Side-chain edits to a minibinder against the UPF0342 protein CJ205_06735

The site on CJ205_06735, a UPF0342 protein from Aerococcaceae, posed a problem of mixed chemistry. Its helices carried aromatic and methionine side chains among amides and charges, so a binder had to cover nonpolar surface without stranding polar groups.

Target, possibly one domain of the protein: MSNNIYDTANQLERDLRESELFASLKDAFEGIQNNEEASELFEEFKEASQKYQMYQMMGQQPSEEEQKELQELSERVTENEHIKALMDAEQQLNQLIQDINNIITKPLLEVYQPEQEEK

Starting 94-residue minibinder: MFPNEQLLKIRLPIVKRLAGKDNPELISLYRQAKFLFGAIEQKFSELRAAQKRYSENGDDKDLVEIFFTNFQIEFAAEKFLEVEAKFYEALANQ

All structures were computed, and each change in binding reflects a prediction model's assessment of the interface rather than a measurement. Each trial edited the best design so far, called the baseline. Edited residues are the binder's, and their contact partners are the target's.

Trial 1. L63→V and F67→D altered binder helix 3, where L63 touched target M87, D88 and Q91, and F67 touched F42, F45, L86 and M87. The variant was predicted to bind about as tightly as the baseline. Both new residues still met M87, with D67 near the like-charged E90. The ring seemed dispensable, at least alongside V63.

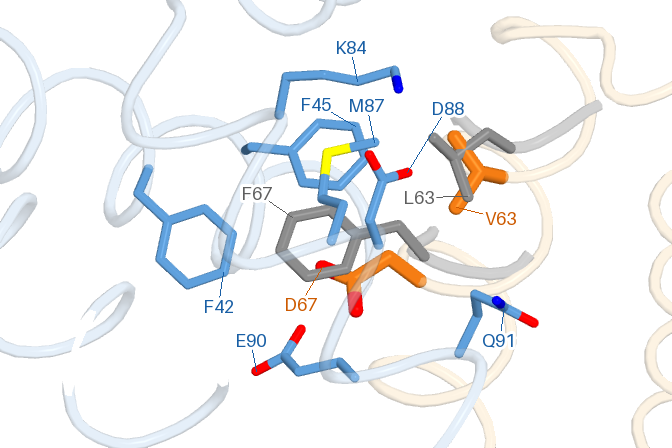
L63→V and F67→D near target F42, F45, M87 and E90, with old side chains gray, new ones orange and target residues blue. Only one of the repeated predictions is pictured each time, with dashes for its possible hydrogen bonds; the text goes by what most predictions agree on, which may be fewer bonds.

Trial 2. F2→D and F71→Y replaced a loop residue lying against target L93, N94 and I97, and a helix 3 residue against F42, F45, K46 and S49. The modelled result was a probable wash. D2 had no lasting partner, while Y71 kept F42 and K46, suggesting that the packing of F2 was not essential here.

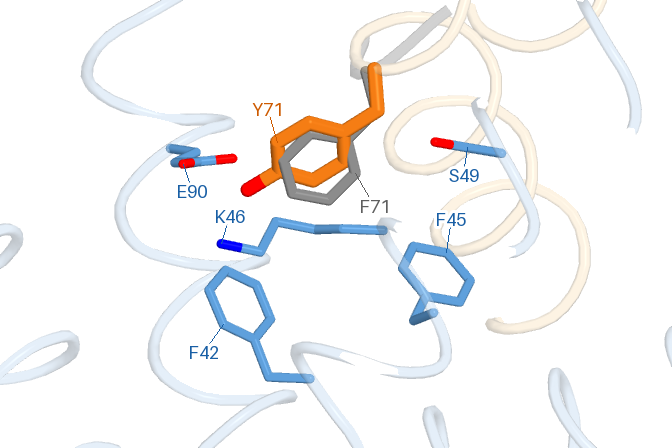
F71→Y beside target F42, F45, K46, S49 and E90.

Trial 3. F75→Y added a hydroxyl to a helix 3 ring resting on target Q50, Q53, M54 and M57. With this edit, the binder was expected to outbind the baseline, and Y75 was carried forward. Its partners were unchanged, although the binder's F71 backbone gained a hydrogen bond to Q50. Tyrosine may better suit this partly polar patch, but the contacts gave no clear explanation.

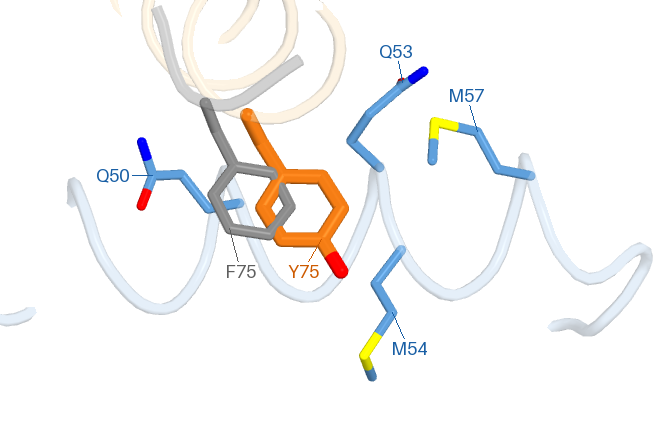
F75→Y beside target Q50, Q53, M54 and M57.

Trial 4. K43→R and L47→H changed helix 2, where K43 touched target Q53 and hydrogen-bonded to Q56, and L47 had no regular partner. Predicted binding stayed near the baseline. R43 bonded to both glutamines, while H47 only grazed Q98. Arginine, another long, positive hydrogen-bond donor, plausibly filled the role of lysine.

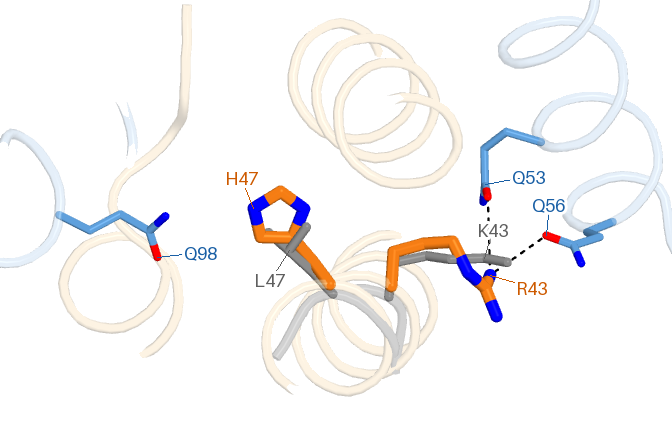
K43→R and L47→H with target Q53, Q56 and Q98.

Trial 5. F71→L removed the ring that touched target F42, F45, K46 and S49. The prediction was a probable impairment. L71 kept the last three contacts but lost F42, along with the backbone bond to Q50. Leucine, although hydrophobic, was perhaps too short to span the patch.

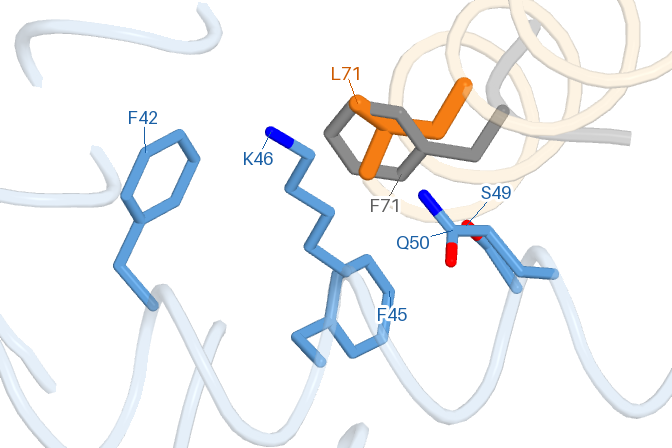
F71→L beside target F42, F45, K46, S49 and Q50.

Trial 6. K16→Y and K34→Y replaced a helix 1 lysine that brushed target E117 and a helix 2 lysine with no persistent contact. With both included, the binder was expected to underperform the baseline. Neither tyrosine engaged the target, so direct contacts explained little. Losing two positive charges may have reduced attraction to this acidic protein.

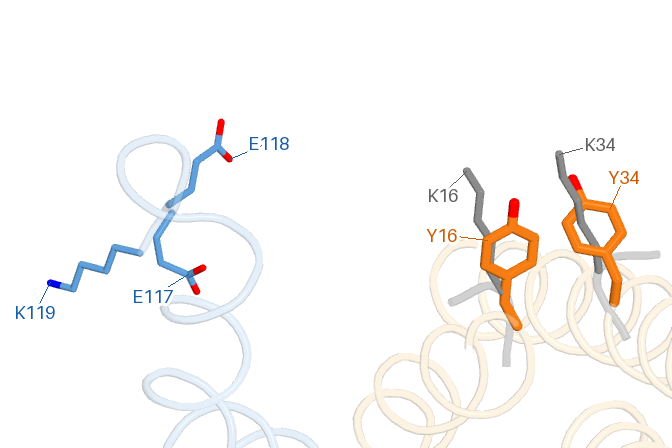
K16→Y and K34→Y with target E117, E118 and K119.

Trial 7. I66→N and F71→M changed helix 3, where I66 touched target Q91 and F71 covered the patch around F42. Together, they were predicted to leave binding about level with the baseline. N66 scarcely reached Q91, but M71 retained F42, F45, K46 and S49. Reach therefore seemed to matter more than aromaticity at position 71.

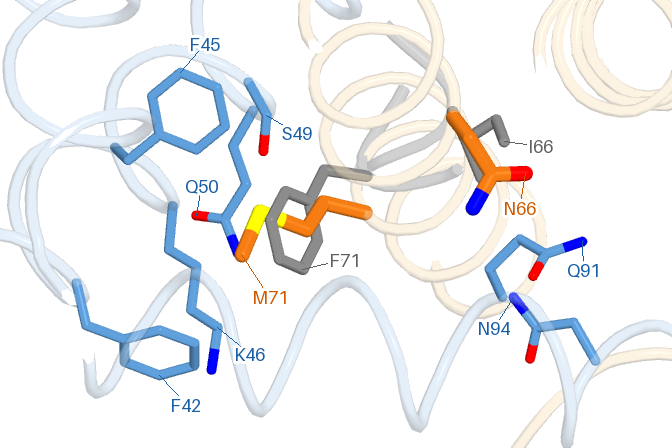
I66→N and F71→M with target F42, F45, K46 and Q91.

Trial 8. K43→Q shortened and neutralized the side chain that lay on target Q53 and bonded to Q56. The computed effect was a probable loss of affinity. Q43 bonded to Q53 but missed Q56. Given the tolerance of arginine, this position probably needed length, positive charge or both.

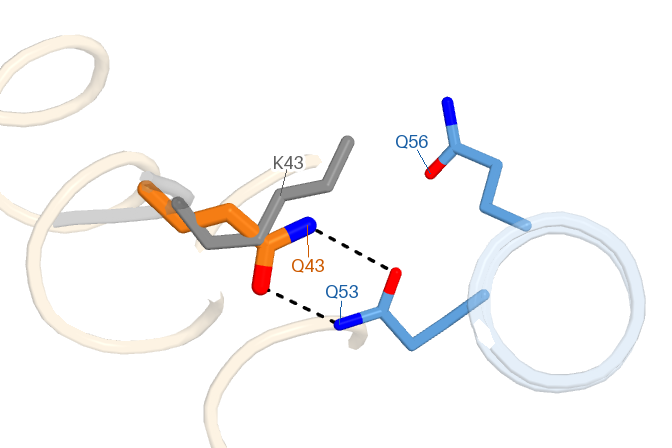
K43→Q beside target Q53 and Q56.

Trial 9. F67→S removed a ring that, in this baseline, touched target F42, M87 and E90. With serine in place, the binder was predicted to outbind the baseline, and the edit was kept. S67 met F45 and M87, and the binder's neighboring F68 regained target A48. A small, neutral residue may have let the helices settle without the repulsion that aspartate faced near E90.

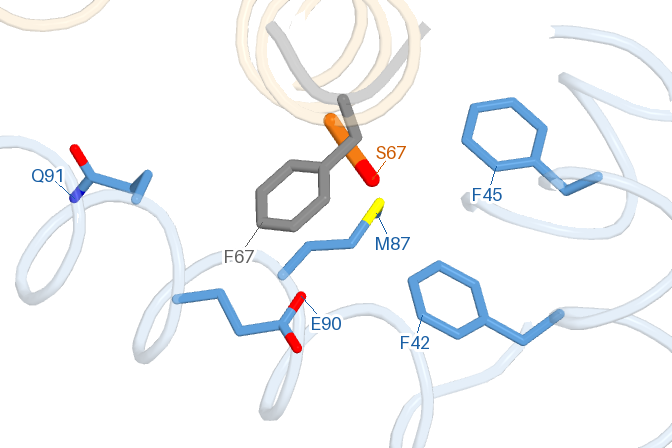
F67→S beside target F42, F45, M87, E90 and Q91.

Trial 10. L63→R put a charge where leucine had touched target M87, D88 and Q91. The model indicated a probable wash. R63 bonded to the backbone of T78 but approached the positive K84, which lost its salt bridge to binder D60. These gains and losses may have cancelled.

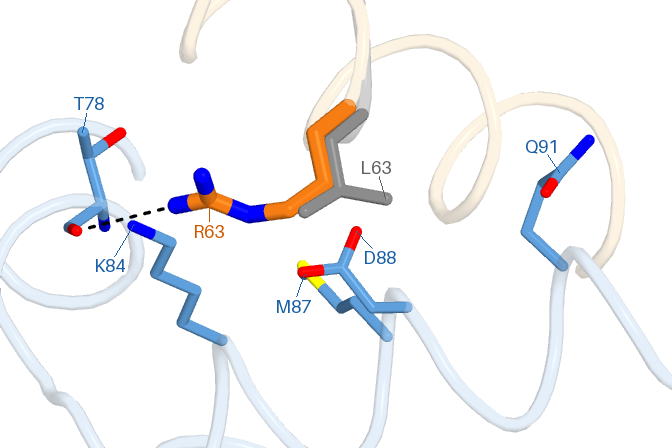
L63→R beside target T78, K84, M87, D88 and Q91.

Trial 11. Y54→L and Q72→E replaced a helix 2 tyrosine that bonded to target D88 and touched Q91, and a helix 3 glutamine against S49 and Q53. The variant was predicted to bind less tightly than the baseline. L54 kept Q91 but lost the D88 bond, while E72 kept both partners. Either the missing hydroxyl or the added negative charge could have been responsible.

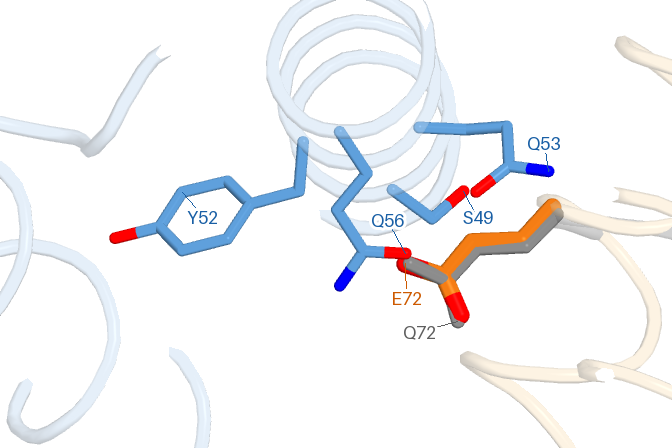
Q72→E beside target S49, Y52, Q53 and Q56.

Trial 12. F71→Q substituted an amide for the ring then resting on target F42, F45 and K46. The prediction was a large impairment. Q71 kept K46 and hydrogen-bonded to S49 but left both phenylalanines. A polar bond apparently could not repay the lost nonpolar packing.

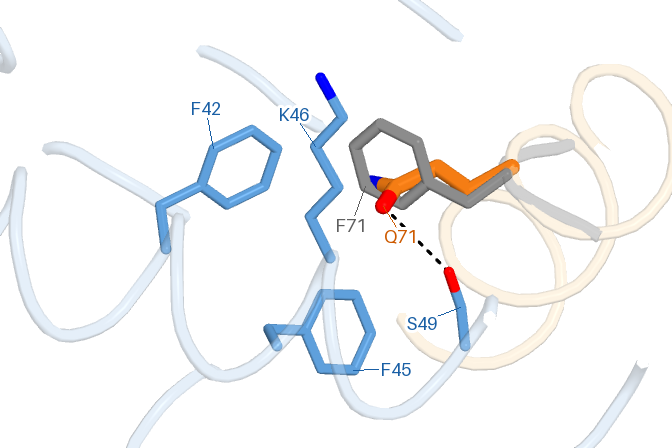
F71→Q beside target F42, F45, K46 and S49.

Trial 13. V64→L enlarged a helix 3 residue touching target F45, T78 and M87. With leucine there, the binder was expected to track the baseline closely. L64 added S74 and V77 but gave up M87, so the extra bulk seemed to shift the packing without improving it.

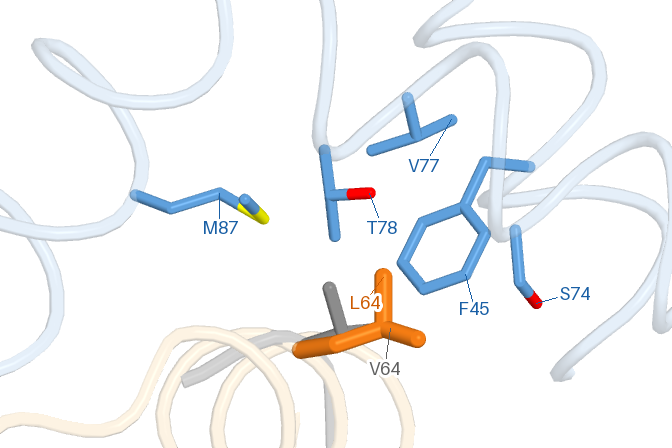
V64→L beside target F45, S74, V77, T78 and M87.

Trial 14. L7→V and P13→L altered helix 1, where L7 skimmed target T105 and L108, and P13 had no stable contact. The variant was predicted to bind more tightly and became the baseline. V7 only brushed T105, L13 lay against Y112 and Q113, and binder N4 gained bonds to Q98 and N102. New packing or a more regular helix without proline may have helped, but neither edit was tested alone.

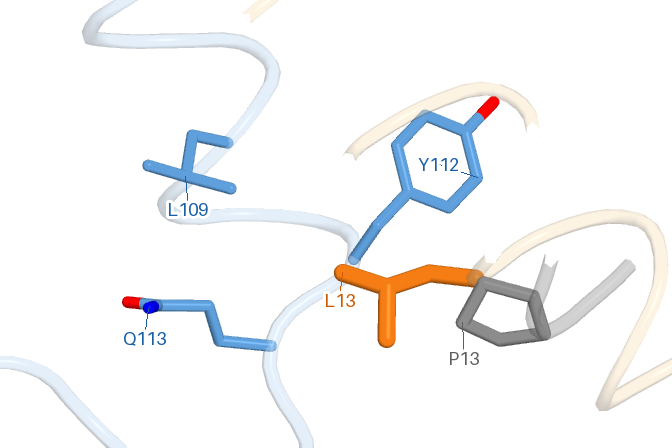
P13→L beside target L109, Y112 and Q113.

Trial 15. N4→L and Q51→E replaced the loop asparagine that bonded to target Q98 and N102 and touched N101, and a helix 2 glutamine against Q95. The computed outcome was a probable impairment. E51 bonded to Q98, but L4 disengaged, and the binder's P3 backbone lost its own bond to Q98. Loosening of the loop was a plausible cause, although the new charge could have contributed.

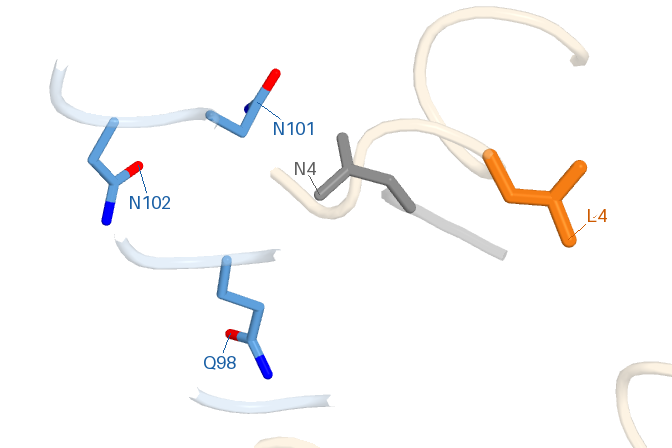
N4→L with target Q98, N101 and N102.

Trial 16. N4→F changed only the asparagine that met target Q98, N101 and N102. With this edit, the binder was expected to fall short of the baseline. F4 found no lasting partner, and the binder's P3 backbone bond disappeared again. This suggested that the amide anchored the loop through hydrogen bonds that a nonpolar side chain could not supply.

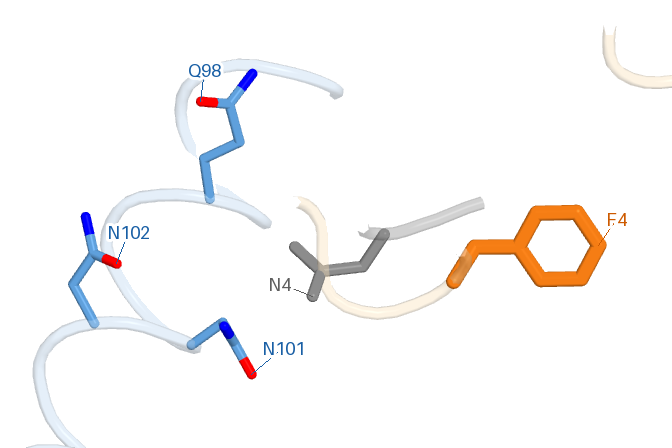
N4→F with target Q98, N101 and N102.

Trial 17. L13→V shortened the residue lying on target Y112 and Q113. Taken alone, it was predicted to leave binding about as tight as the baseline's. V13 touched P114 instead, implying that the particular contacts of leucine were not required.

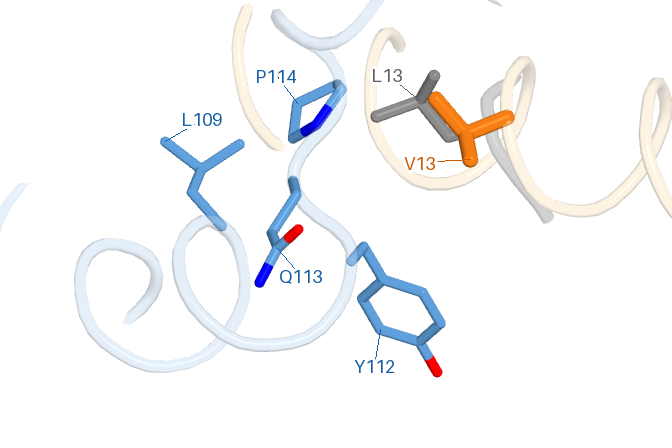
L13→V beside target L109, Y112, Q113 and P114.

Trial 18. F71→Y, now on its own, extended the ring against target F42, F45, K46 and S49. The prediction was a probable wash. Y71 kept F42 and K46, lost the other two and hydrogen-bonded to E90. Like methionine, it preserved the F42 contact, which probably explained why it was tolerated.

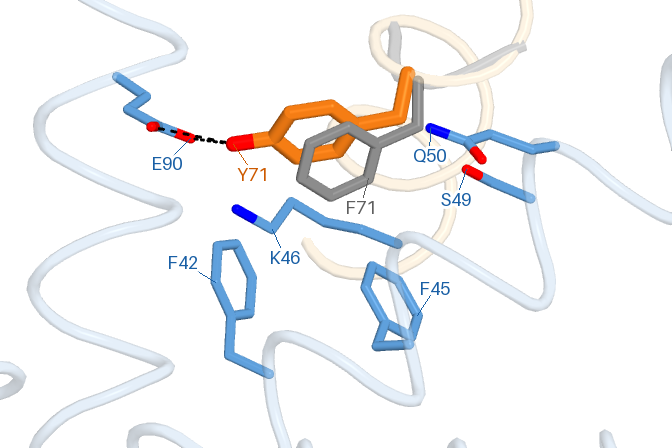
F71→Y beside target F42, F45, K46 and E90.

Trial 19. F2→D and N4→Q changed the loop, where F2 touched target L93, N94 and I97, and N4 bonded to Q98 and N102. With both included, the binder was expected to underperform the baseline. D2 only grazed Q98, and Q4 made no consistent contact. The longer amide was the likelier cause, since F2→D had been tolerated in trial 2, although in a different background.

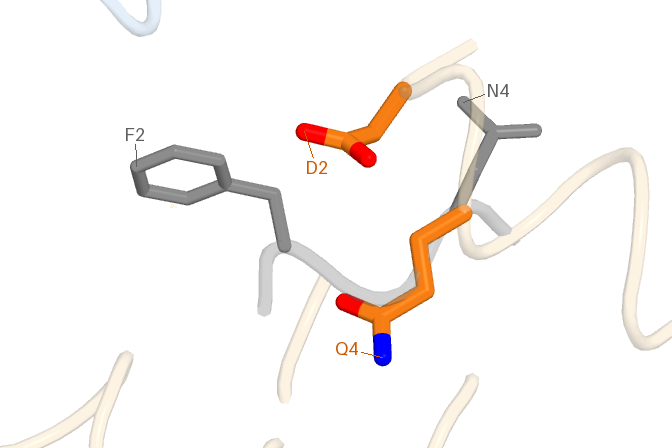
F2→D and N4→Q, with the old binder overlaid on the new pose and no target residue near enough to draw.

The best design was that of trial 14, which carried L7→V, P13→L, F67→S and F75→Y. It was predicted to bind far better than the start, and its interface was modelled with confidence.

Final sequence: MFPNEQVLKIRLLIVKRLAGKDNPELISLYRQAKFLFGAIEQKFSELRAAQKRYSENGDDKDLVEISFTNFQIEYAAEKFLEVEAKFYEALANQ

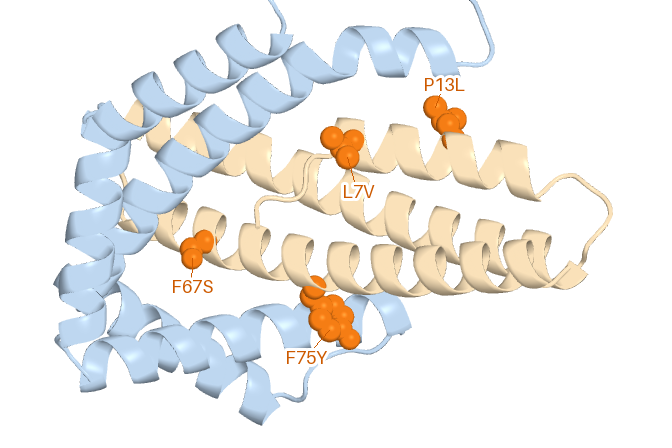
The final complex, with the target pale blue, the binder pale orange and side chains that differ from the start as orange spheres.

The predictions favored a binder whose helix 3 covered the target's F42, F45 and M87. Binder position 71 needed a largely nonpolar side chain that reached target F42: phenylalanine, tyrosine and, in a paired edit, methionine served, whereas leucine fared worse and glutamine far worse. Small, neutral serine was preferred at 67, and tyrosine at 75. Binder L63, V64 and F68 completed this face, with some latitude at 63 and 64 and no test of 68.

Around that core, the predictions favored asparagine at binder position 4, facing target Q98 and N102, and a long, positive donor at 43, reaching target Q56. Leucine or valine suited position 13 alongside V7. Changes to avoid were nonpolar residues at 4 and glutamine at 43 and, on the evidence of pairs only, F2→D with N4→Q, Y54→L with Q72→E, and K16→Y with K34→Y.